User: What chemical problem does this site on barstar, the barnase inhibitor from an unclassified Microbulbifer, pose for a minibinder?

Model: It mixes acidic side chains, hydrophobic patches and glycine-rich loops. A binder must cover the nonpolar surface while offering partners to the polar groups it buries. The structures and outcomes discussed here are all computed, and none has been measured experimentally.

User: The target is: MGLEPSLHGASLRLQMRTLVHNKSMSKFIVDCTNIKSEEEFWDKYLSSVDTVEGDLFGRNLDALWDALHAGGPGAPIEGTKLISVRNSDSLKSFREGLFYDHLKQISYDLRSDPGSLLSFRVL

The starting binder, our first template, is: MWREFRKLKGVRRYYKAAERGDFSPEVIRRLEEFAEILRELLAEGPDDLRGQIEWHLKKIEKILAEAA

Computed backbone of the complex, before any changes:
Amino acid sequence: MGLEPSLHGASLRLQMRTLVHNKSMSKFIVDCTNIKSEEEFWDKYLSSVDTVEGDLFGRNLDALWDALHAGGPGAPIEGTKLISVRNSDSLKSFREGLFYDHLKQISYDLRSDPGSLLSFRVL
Amino acid sequence: MWREFRKLKGVRRYYKAAERGDFSPEVIRRLEEFAEILRELLAEGPDDLRGQIEWHLKKIEKILAEAA
């Protein structure tokens, strides 16, 4: 059972991409239910969002900003219009609330970026 | 830490310009400026941002080579 179940993940990702291409919007949901650490949040992000160059993604908030605003490693596939982080109250215990606050700041900064077509919502 | 990547604000606009074949002097100049910033970040940045920085540098270098 090697560390390459990605063959199955790649098949599912291709199917999802095909379905999204046939619709007017592309959306991913990061469900934070039961997340107990920042590392689990990054795992959930990478498993929930169809990303490019995810292996190079730094798994931190600076890397997330880079990915979402500039298309760096960890960015969603082209055509994505929305990433929703749901049940985000689970994240408020990390760094005494600063992790959650920084996620909200990323959301705000993207909305303020005139070149951005992607929305990042923290719900 | 957040402020270091703020120096890359707007870089995506120039990536999109290059995708359209726009290699005007302004596009090239800005991309070269971004590459210089990225090289400084690579020398001083934490290891967990190396992947992000190297990706951008590789992308800019490819664009600049296409423009030559």
């Amino acid at each position: 059972m090697g560390l390459e179940p990605s063959l199955h993940g790649a098949s599912l990702r291709l199917q999802m991409r095909t379905l999204v291409h046939n619709k007017s919007m592309s959306k991913f949901i990061v469900d934070c239910t039961n997340i107990k650490s920042e590392e689990e949040f990054w795992d959930k992000y990478l498993s929930s969002v169809d990303t490019v160059e995810g292996d190079l993604f730094g798994r931190n908030l600076d890397a997330l900003w880079d990915a979402l605003h500039a298309g760096g490693p960890g960015a969603p596939i082209e055509g994505t219009k929305l990433i929703s982080v749901r049940n985000s109250d689970s994240l408020k215990s990390f760094r005494e609330g600063l992790f959650y606050d920084h996620l909200k700041q990323i959301s705000y900064d993207l909305r303020s970026d005139p070149g951005s077509l992607l929305s990042f919502r923290v719900l | 830490m957040w402020r270091e990547f703020r120096k890359l604000k707007g870089v995506r606009r120039y990536y999109k310009a290059a995708e359209r074949g726009d290699f005007s002097p302004e596009v090239i100049r800005r991309l070269e400026e971004f590459a210089e910033i990225l090289r400084e970040l690579l020398a001083e940045g934490p290891d967990d941002l190396r992947g992000q920085i190297e990706w951008h540098l590789k992308k800019i270098e490819k664009i600049l080579a296409e423009a030559a």

What does p.Leu49Tyr do to the binder?

Model: Leu49, in a loop, rests against the target's Asp62 and Ala63. With tyrosine the design ranks far worse. No reliable binding pose emerges, perhaps because the ring is too bulky here.

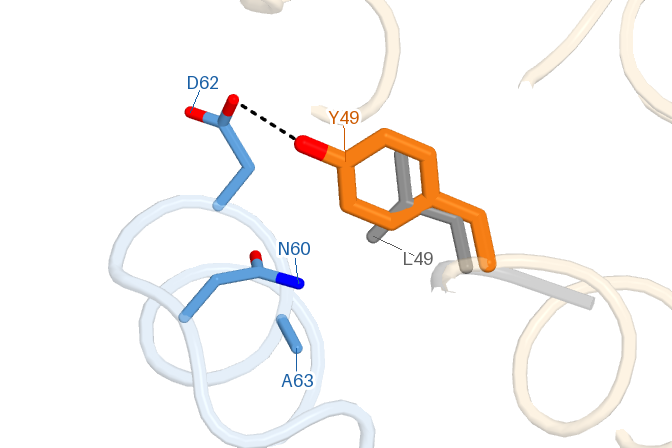
Position 49 with p.Leu49Tyr, the old side chain gray, the new one orange, and target Asn60, Asp62 and Ala63 blue. Throughout, dashed lines are the polar contacts of just the one model drawn; the discussion ignores those that don't recur across predictions.

User: What about p.Trp2Tyr with p.Arg12Tyr?

Model: Trp2, in the N-terminal loop, touches target Asp62 and forms a backbone hydrogen bond with it; Arg12, in helix 2, lies against target Ala70. Computed binding goes down. Yet Tyr2 contacts the target's Leu61, Asp62, Trp65, Gln105 and Ile106 and hydrogen-bonds to Asp109, while Tyr12 covers Ala70 and Gly71. These broader contacts do not explain the decline.

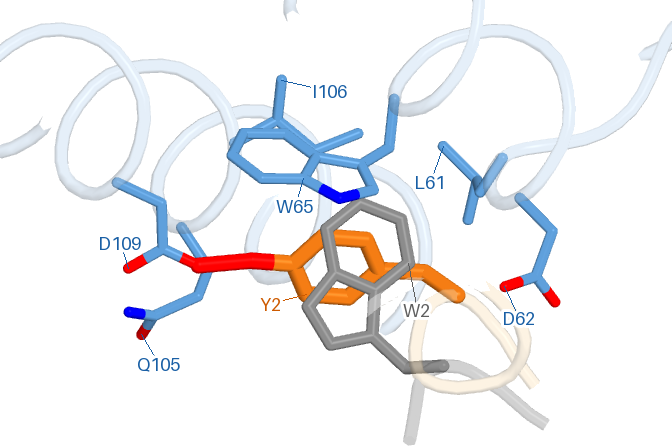
The p.Trp2Tyr change beside target Leu61, Asp62, Trp65, Gln105, Ile106 and Asp109.

User: And p.Trp2Tyr with p.Tyr15Ile?

Model: Trp2 again starts on target Asp62, and Tyr15, in helix 2, grazes target Ala70. This pair is inferior by the score. Tyr2 keeps the backbone bond and reaches the target's Trp65 and Ile106, while Ile15 makes no lasting contact. Tyr2 is a suspect in both pairs, but is never tried alone.

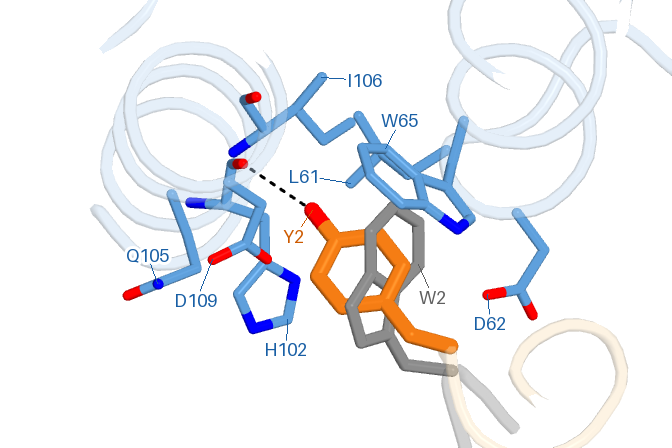
The p.Trp2Tyr change amid target residues including Asp62, Trp65 and Ile106.

User: How does p.Met1Gln fare?

Model: The terminal Met1 only brushes target Asp62. The design is predicted to bind better and becomes the template. Gln1 is just as peripheral, but binder Trp2 now meets the target's His102 and Gln105, so the benefit may be indirect.

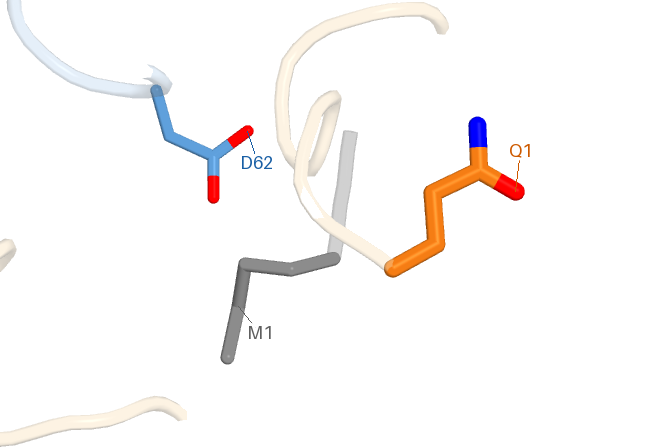
The p.Met1Gln change near target Asp62.

User: What happens with p.Arg12Gly?

Model: Arg12 sits against target Ala70, and replacing it is predicted to be harmful. Glycine loses that contact; binder Lys16 also loses a salt bridge to target Glu78, and binder Gln52 its contact with target Phe57. Lost packing and a more flexible helix could both contribute.

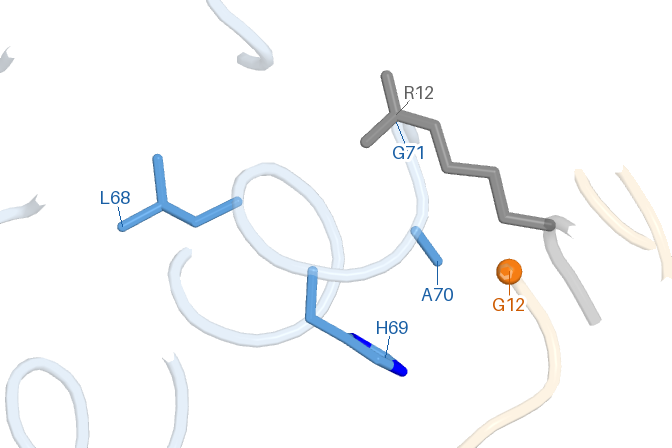
The p.Arg12Gly change beside target Leu68, His69, Ala70 and Gly71.

User: And p.Leu8His?

Model: Leu8, in helix 1, skims the target's Asp66 and His69. The design ranks about the same, so the template stays. His8 has no persistent contact, and the pose shifts: binder Arg12 gains a hydrogen bond to target His69's backbone, while binder Trp2 trades target His102 and Gln105 for Asp66. Gains and losses may cancel.

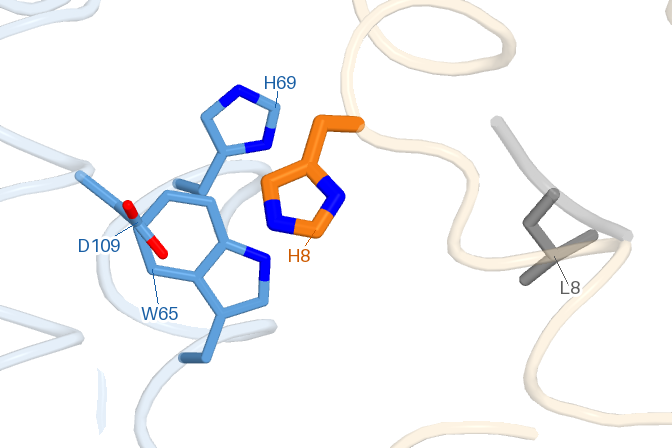
The p.Leu8His change near target Trp65, His69 and Asp109, with the old binder overlaid on the new pose.

User: What does p.Arg3Ser do?

Model: Arg3, in the N-terminal loop, has a backbone hydrogen bond with target Asp62. Computed binding is essentially unchanged. Ser3 only grazes the target's Asp62 and Trp65, suggesting that this bond is dispensable.

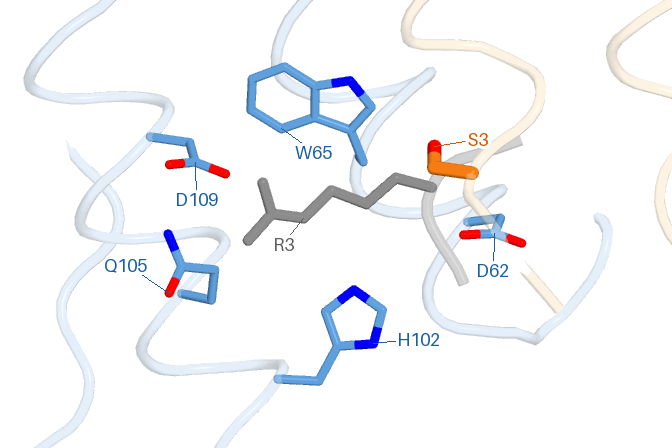
The p.Arg3Ser change near target Asp62, Trp65, His102, Gln105 and Asp109.

User: How about p.Arg12Ser?

Model: This again replaces the side chain lying on target Ala70, and the design ranks worse. Ser12 scarcely reaches the target's His69 and Ala70, and binder Lys16 again loses target Glu78. Arginine's length, and perhaps its charge, seems to suit this acidic target better.

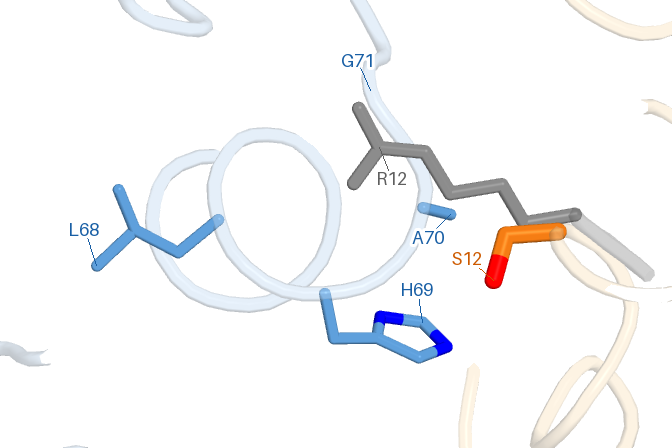
The p.Arg12Ser change beside target Leu68, His69, Ala70 and Gly71.

User: What comes of p.Gln52Ala?

Model: Gln52, in helix 4, nestles against the target's Phe57, Ala63 and Pro73, hydrogen-bonding to Asp66 and the backbones of Gly58 and Pro73. Computed binding goes down sharply. No dependable pose remains, probably because a methyl group cannot replace an amide that ties together several parts of the site.

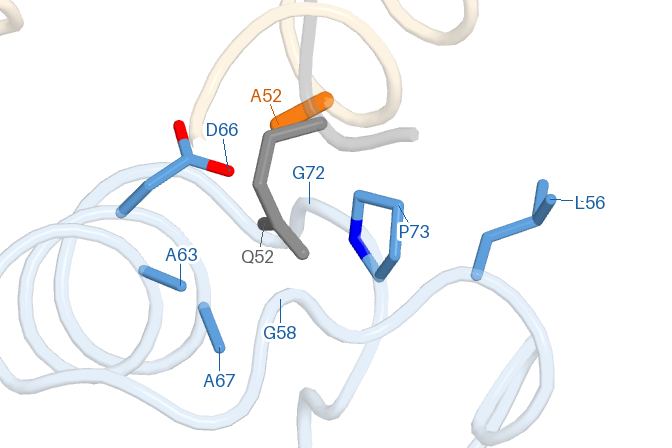
The p.Gln52Ala change among target residues including Gly58, Ala63, Asp66 and Pro73.

User: And p.Gly51Leu?

Model: Gly51, also in helix 4, lightly touches the target's Leu56 and Pro73. The design is far inferior by the score. Leu51 merely brushes target Leu56. Added bulk might hinder the helix's close approach, though the contacts do not establish that.

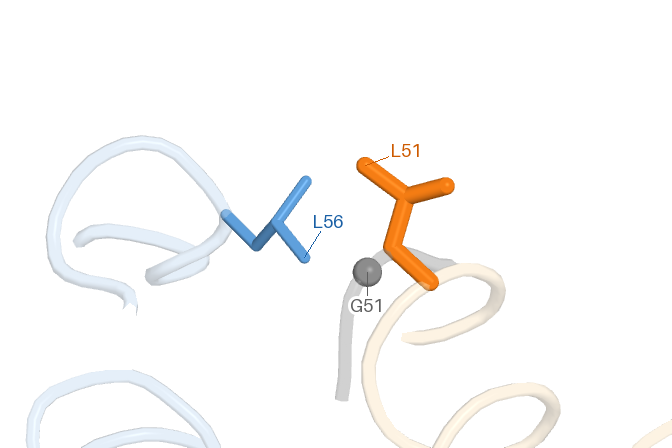
The p.Gly51Leu change near target Leu56.

User: What about p.Asp48Glu?

Model: Asp48, in a loop, hydrogen-bonds to target Asn60 through both backbone and side chain. The change is predicted to be harmless, with no gain. Glu48 only skims the target's Gly58 and Asn60, so those bonds appear to contribute little.

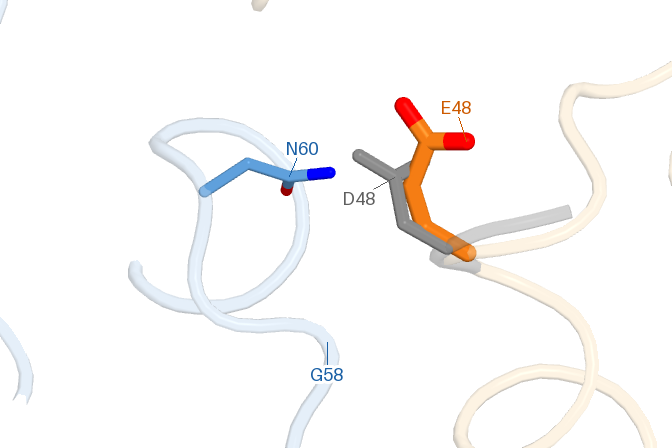
The p.Asp48Glu change beside target Gly58 and Asn60.

User: How does p.Phe5Met turn out?

Model: Phe5, in helix 1, lies across the target's Asp62 and Asp66. The design ranks far better and becomes the template. Met5 keeps both contacts and adds a backbone hydrogen bond with Asp62. Binder Arg6 now meets target Trp65, and binder Gly10 forms a backbone hydrogen bond with target His69, although the binder's Lys16 salt bridge disappears. Flexible methionine may let this segment settle more closely than a rigid ring allows.

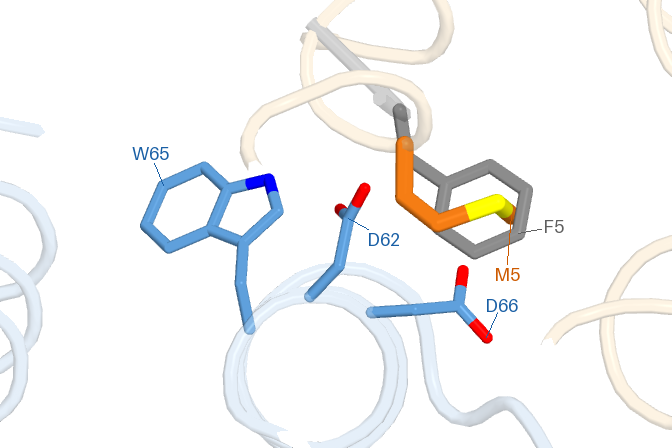
The p.Phe5Met change beside target Asp62, Trp65 and Asp66.

User: What about p.Trp2Phe with p.Glu4Arg?

Model: Trp2 now touches and hydrogen-bonds to target His102, while Glu4, in helix 1, has a backbone bond with target Asp62. The pair is superior by the score and is carried forward as the template. Phe2 only grazes Asp62, Arg4 keeps the backbone bond, and binder Arg3 loses its own. Removing a negative charge near Asp62 could help, but neither change is isolated.

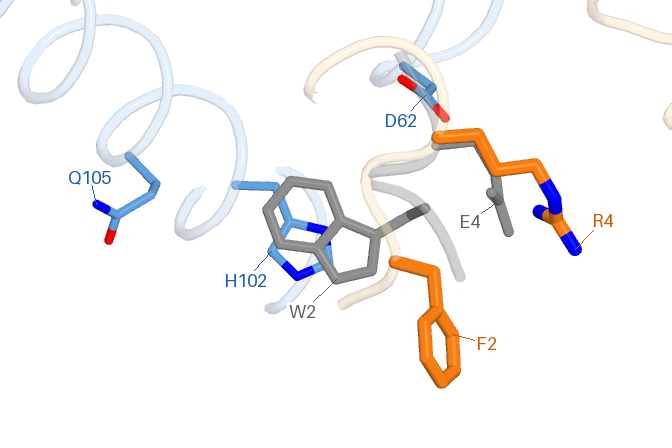
The p.Trp2Phe and p.Glu4Arg changes near target Asp62, His102 and Gln105.

User: And p.Leu38Ala?

Model: Leu38, in helix 3, has no regular contact with the target. The ranking hardly moves, and the template stands. Ala38 also stays clear of the interface, which probably explains this, although binder Arg3 regains its backbone bond with target Asp62.

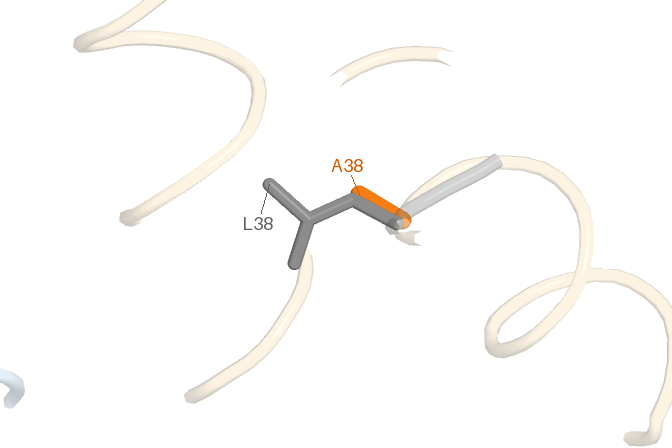
The p.Leu38Ala change, with no target residue close enough to draw.

User: What does p.Arg4Thr do?

Model: Arg4 bonds to target Asp62 through the backbone. The design is predicted to bind about equally well. Thr4 preserves that bond, while binder Phe2 gains target Leu61 and binder Gly10 loses its bond to target His69. A positive charge at position 4 seems unnecessary.

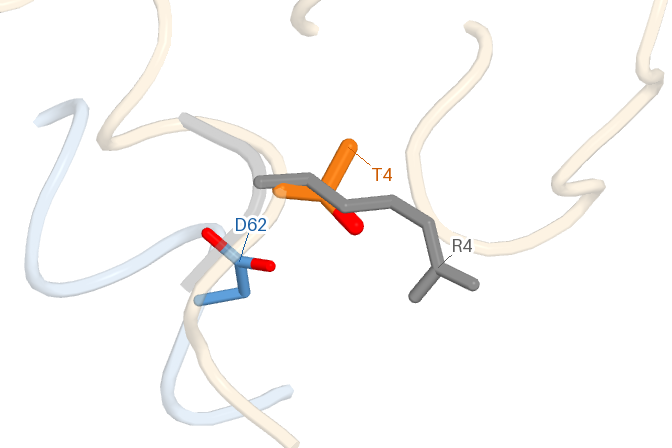
The p.Arg4Thr change beside target Asp62.

User: How about p.Arg3Gln with p.Leu8Met?

Model: Arg3 brushes the target's Asp62 and Gln105, and Leu8 its His69. Computed binding stays level. Gln3 still grazes Asp62 and Met8 still grazes His69, consistent with both being peripheral.

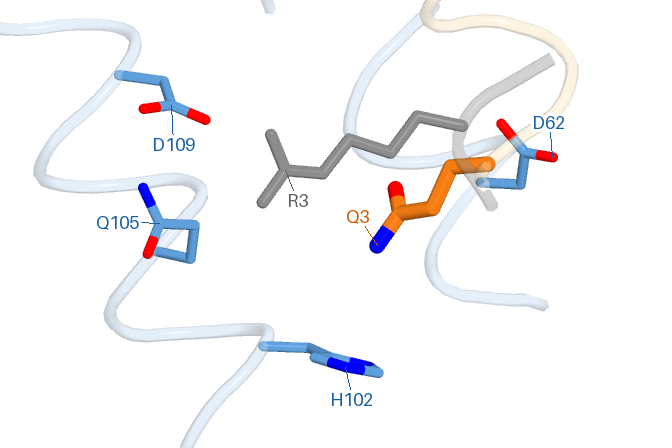
The p.Arg3Gln change near target Asp62, His102, Gln105 and Asp109.

User: And p.Arg3Gln alone?

Model: Arg3 starts with the same slight contacts, and the change is predicted to be neutral. Gln3 just reaches target Asp62. This suggests that the preceding pair hides no large opposing effects, and the template is unchanged.

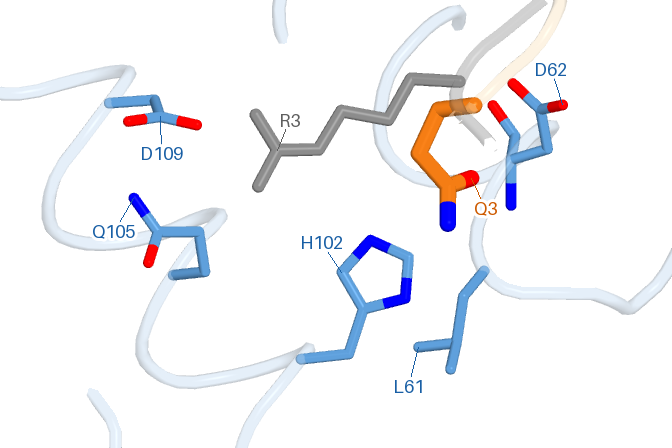
The p.Arg3Gln change near target Leu61, Asp62, His102, Gln105 and Asp109.

User: What happens with p.His56Tyr?

Model: His56, in helix 4, presses against target Asp66 and hydrogen-bonds to it. The design is predicted to bind far worse. No trustworthy pose is found; tyrosine's longer reach probably cannot reproduce that bond in the space available.

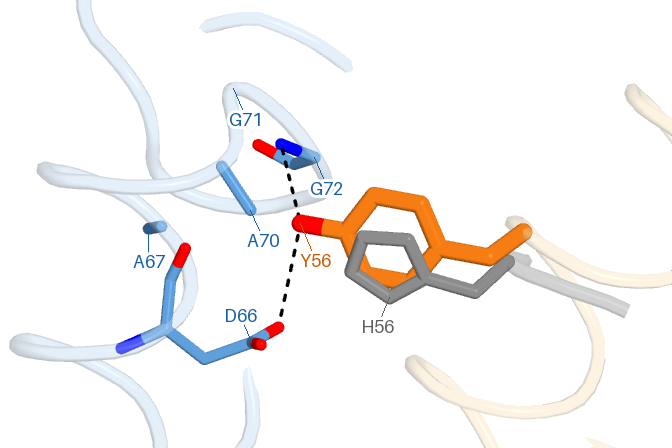
The p.His56Tyr change beside target Asp66, Ala67, Ala70, Gly71 and Gly72.

User: Which design is best overall, and what does this target want?

Model: The best carries p.Met1Gln, p.Trp2Phe, p.Glu4Arg and p.Phe5Met. It ranks far better than the start, and its interface is confidently predicted.

Its sequence is: QFRRMRKLKGVRRYYKAAERGDFSPEVIRRLEEFAEILRELLAEGPDDLRGQIEWHLKKIEKILAEAA

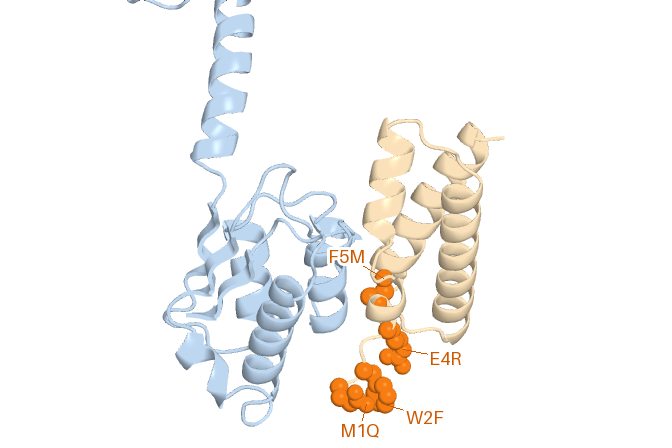
The whole final complex, target pale blue and binder pale orange, with side chains that differ from the start as orange spheres.

The predictions favor a close fit around the target's Asp62 and Asp66. On the binder, that means glutamine at 52 and histidine at 56 for hydrogen bonds to Asp66, leucine at 49 against Asp62 and Ala63, and flexible methionine at 5 across both aspartates. Binder Arg12 supplies a long side chain over target Ala70. Binder Trp55 covers the target's Gly71 to Pro73, and binder Arg6 forms a salt bridge with target Asp109, though neither is varied.

Binder positions 3, 8, 38 and 48 tolerate the replacements tried, and position 4 accepts threonine as well as arginine. The predictions disfavor tyrosine at 49 or 56, leucine in place of Gly51, and short side chains at 12 or 52.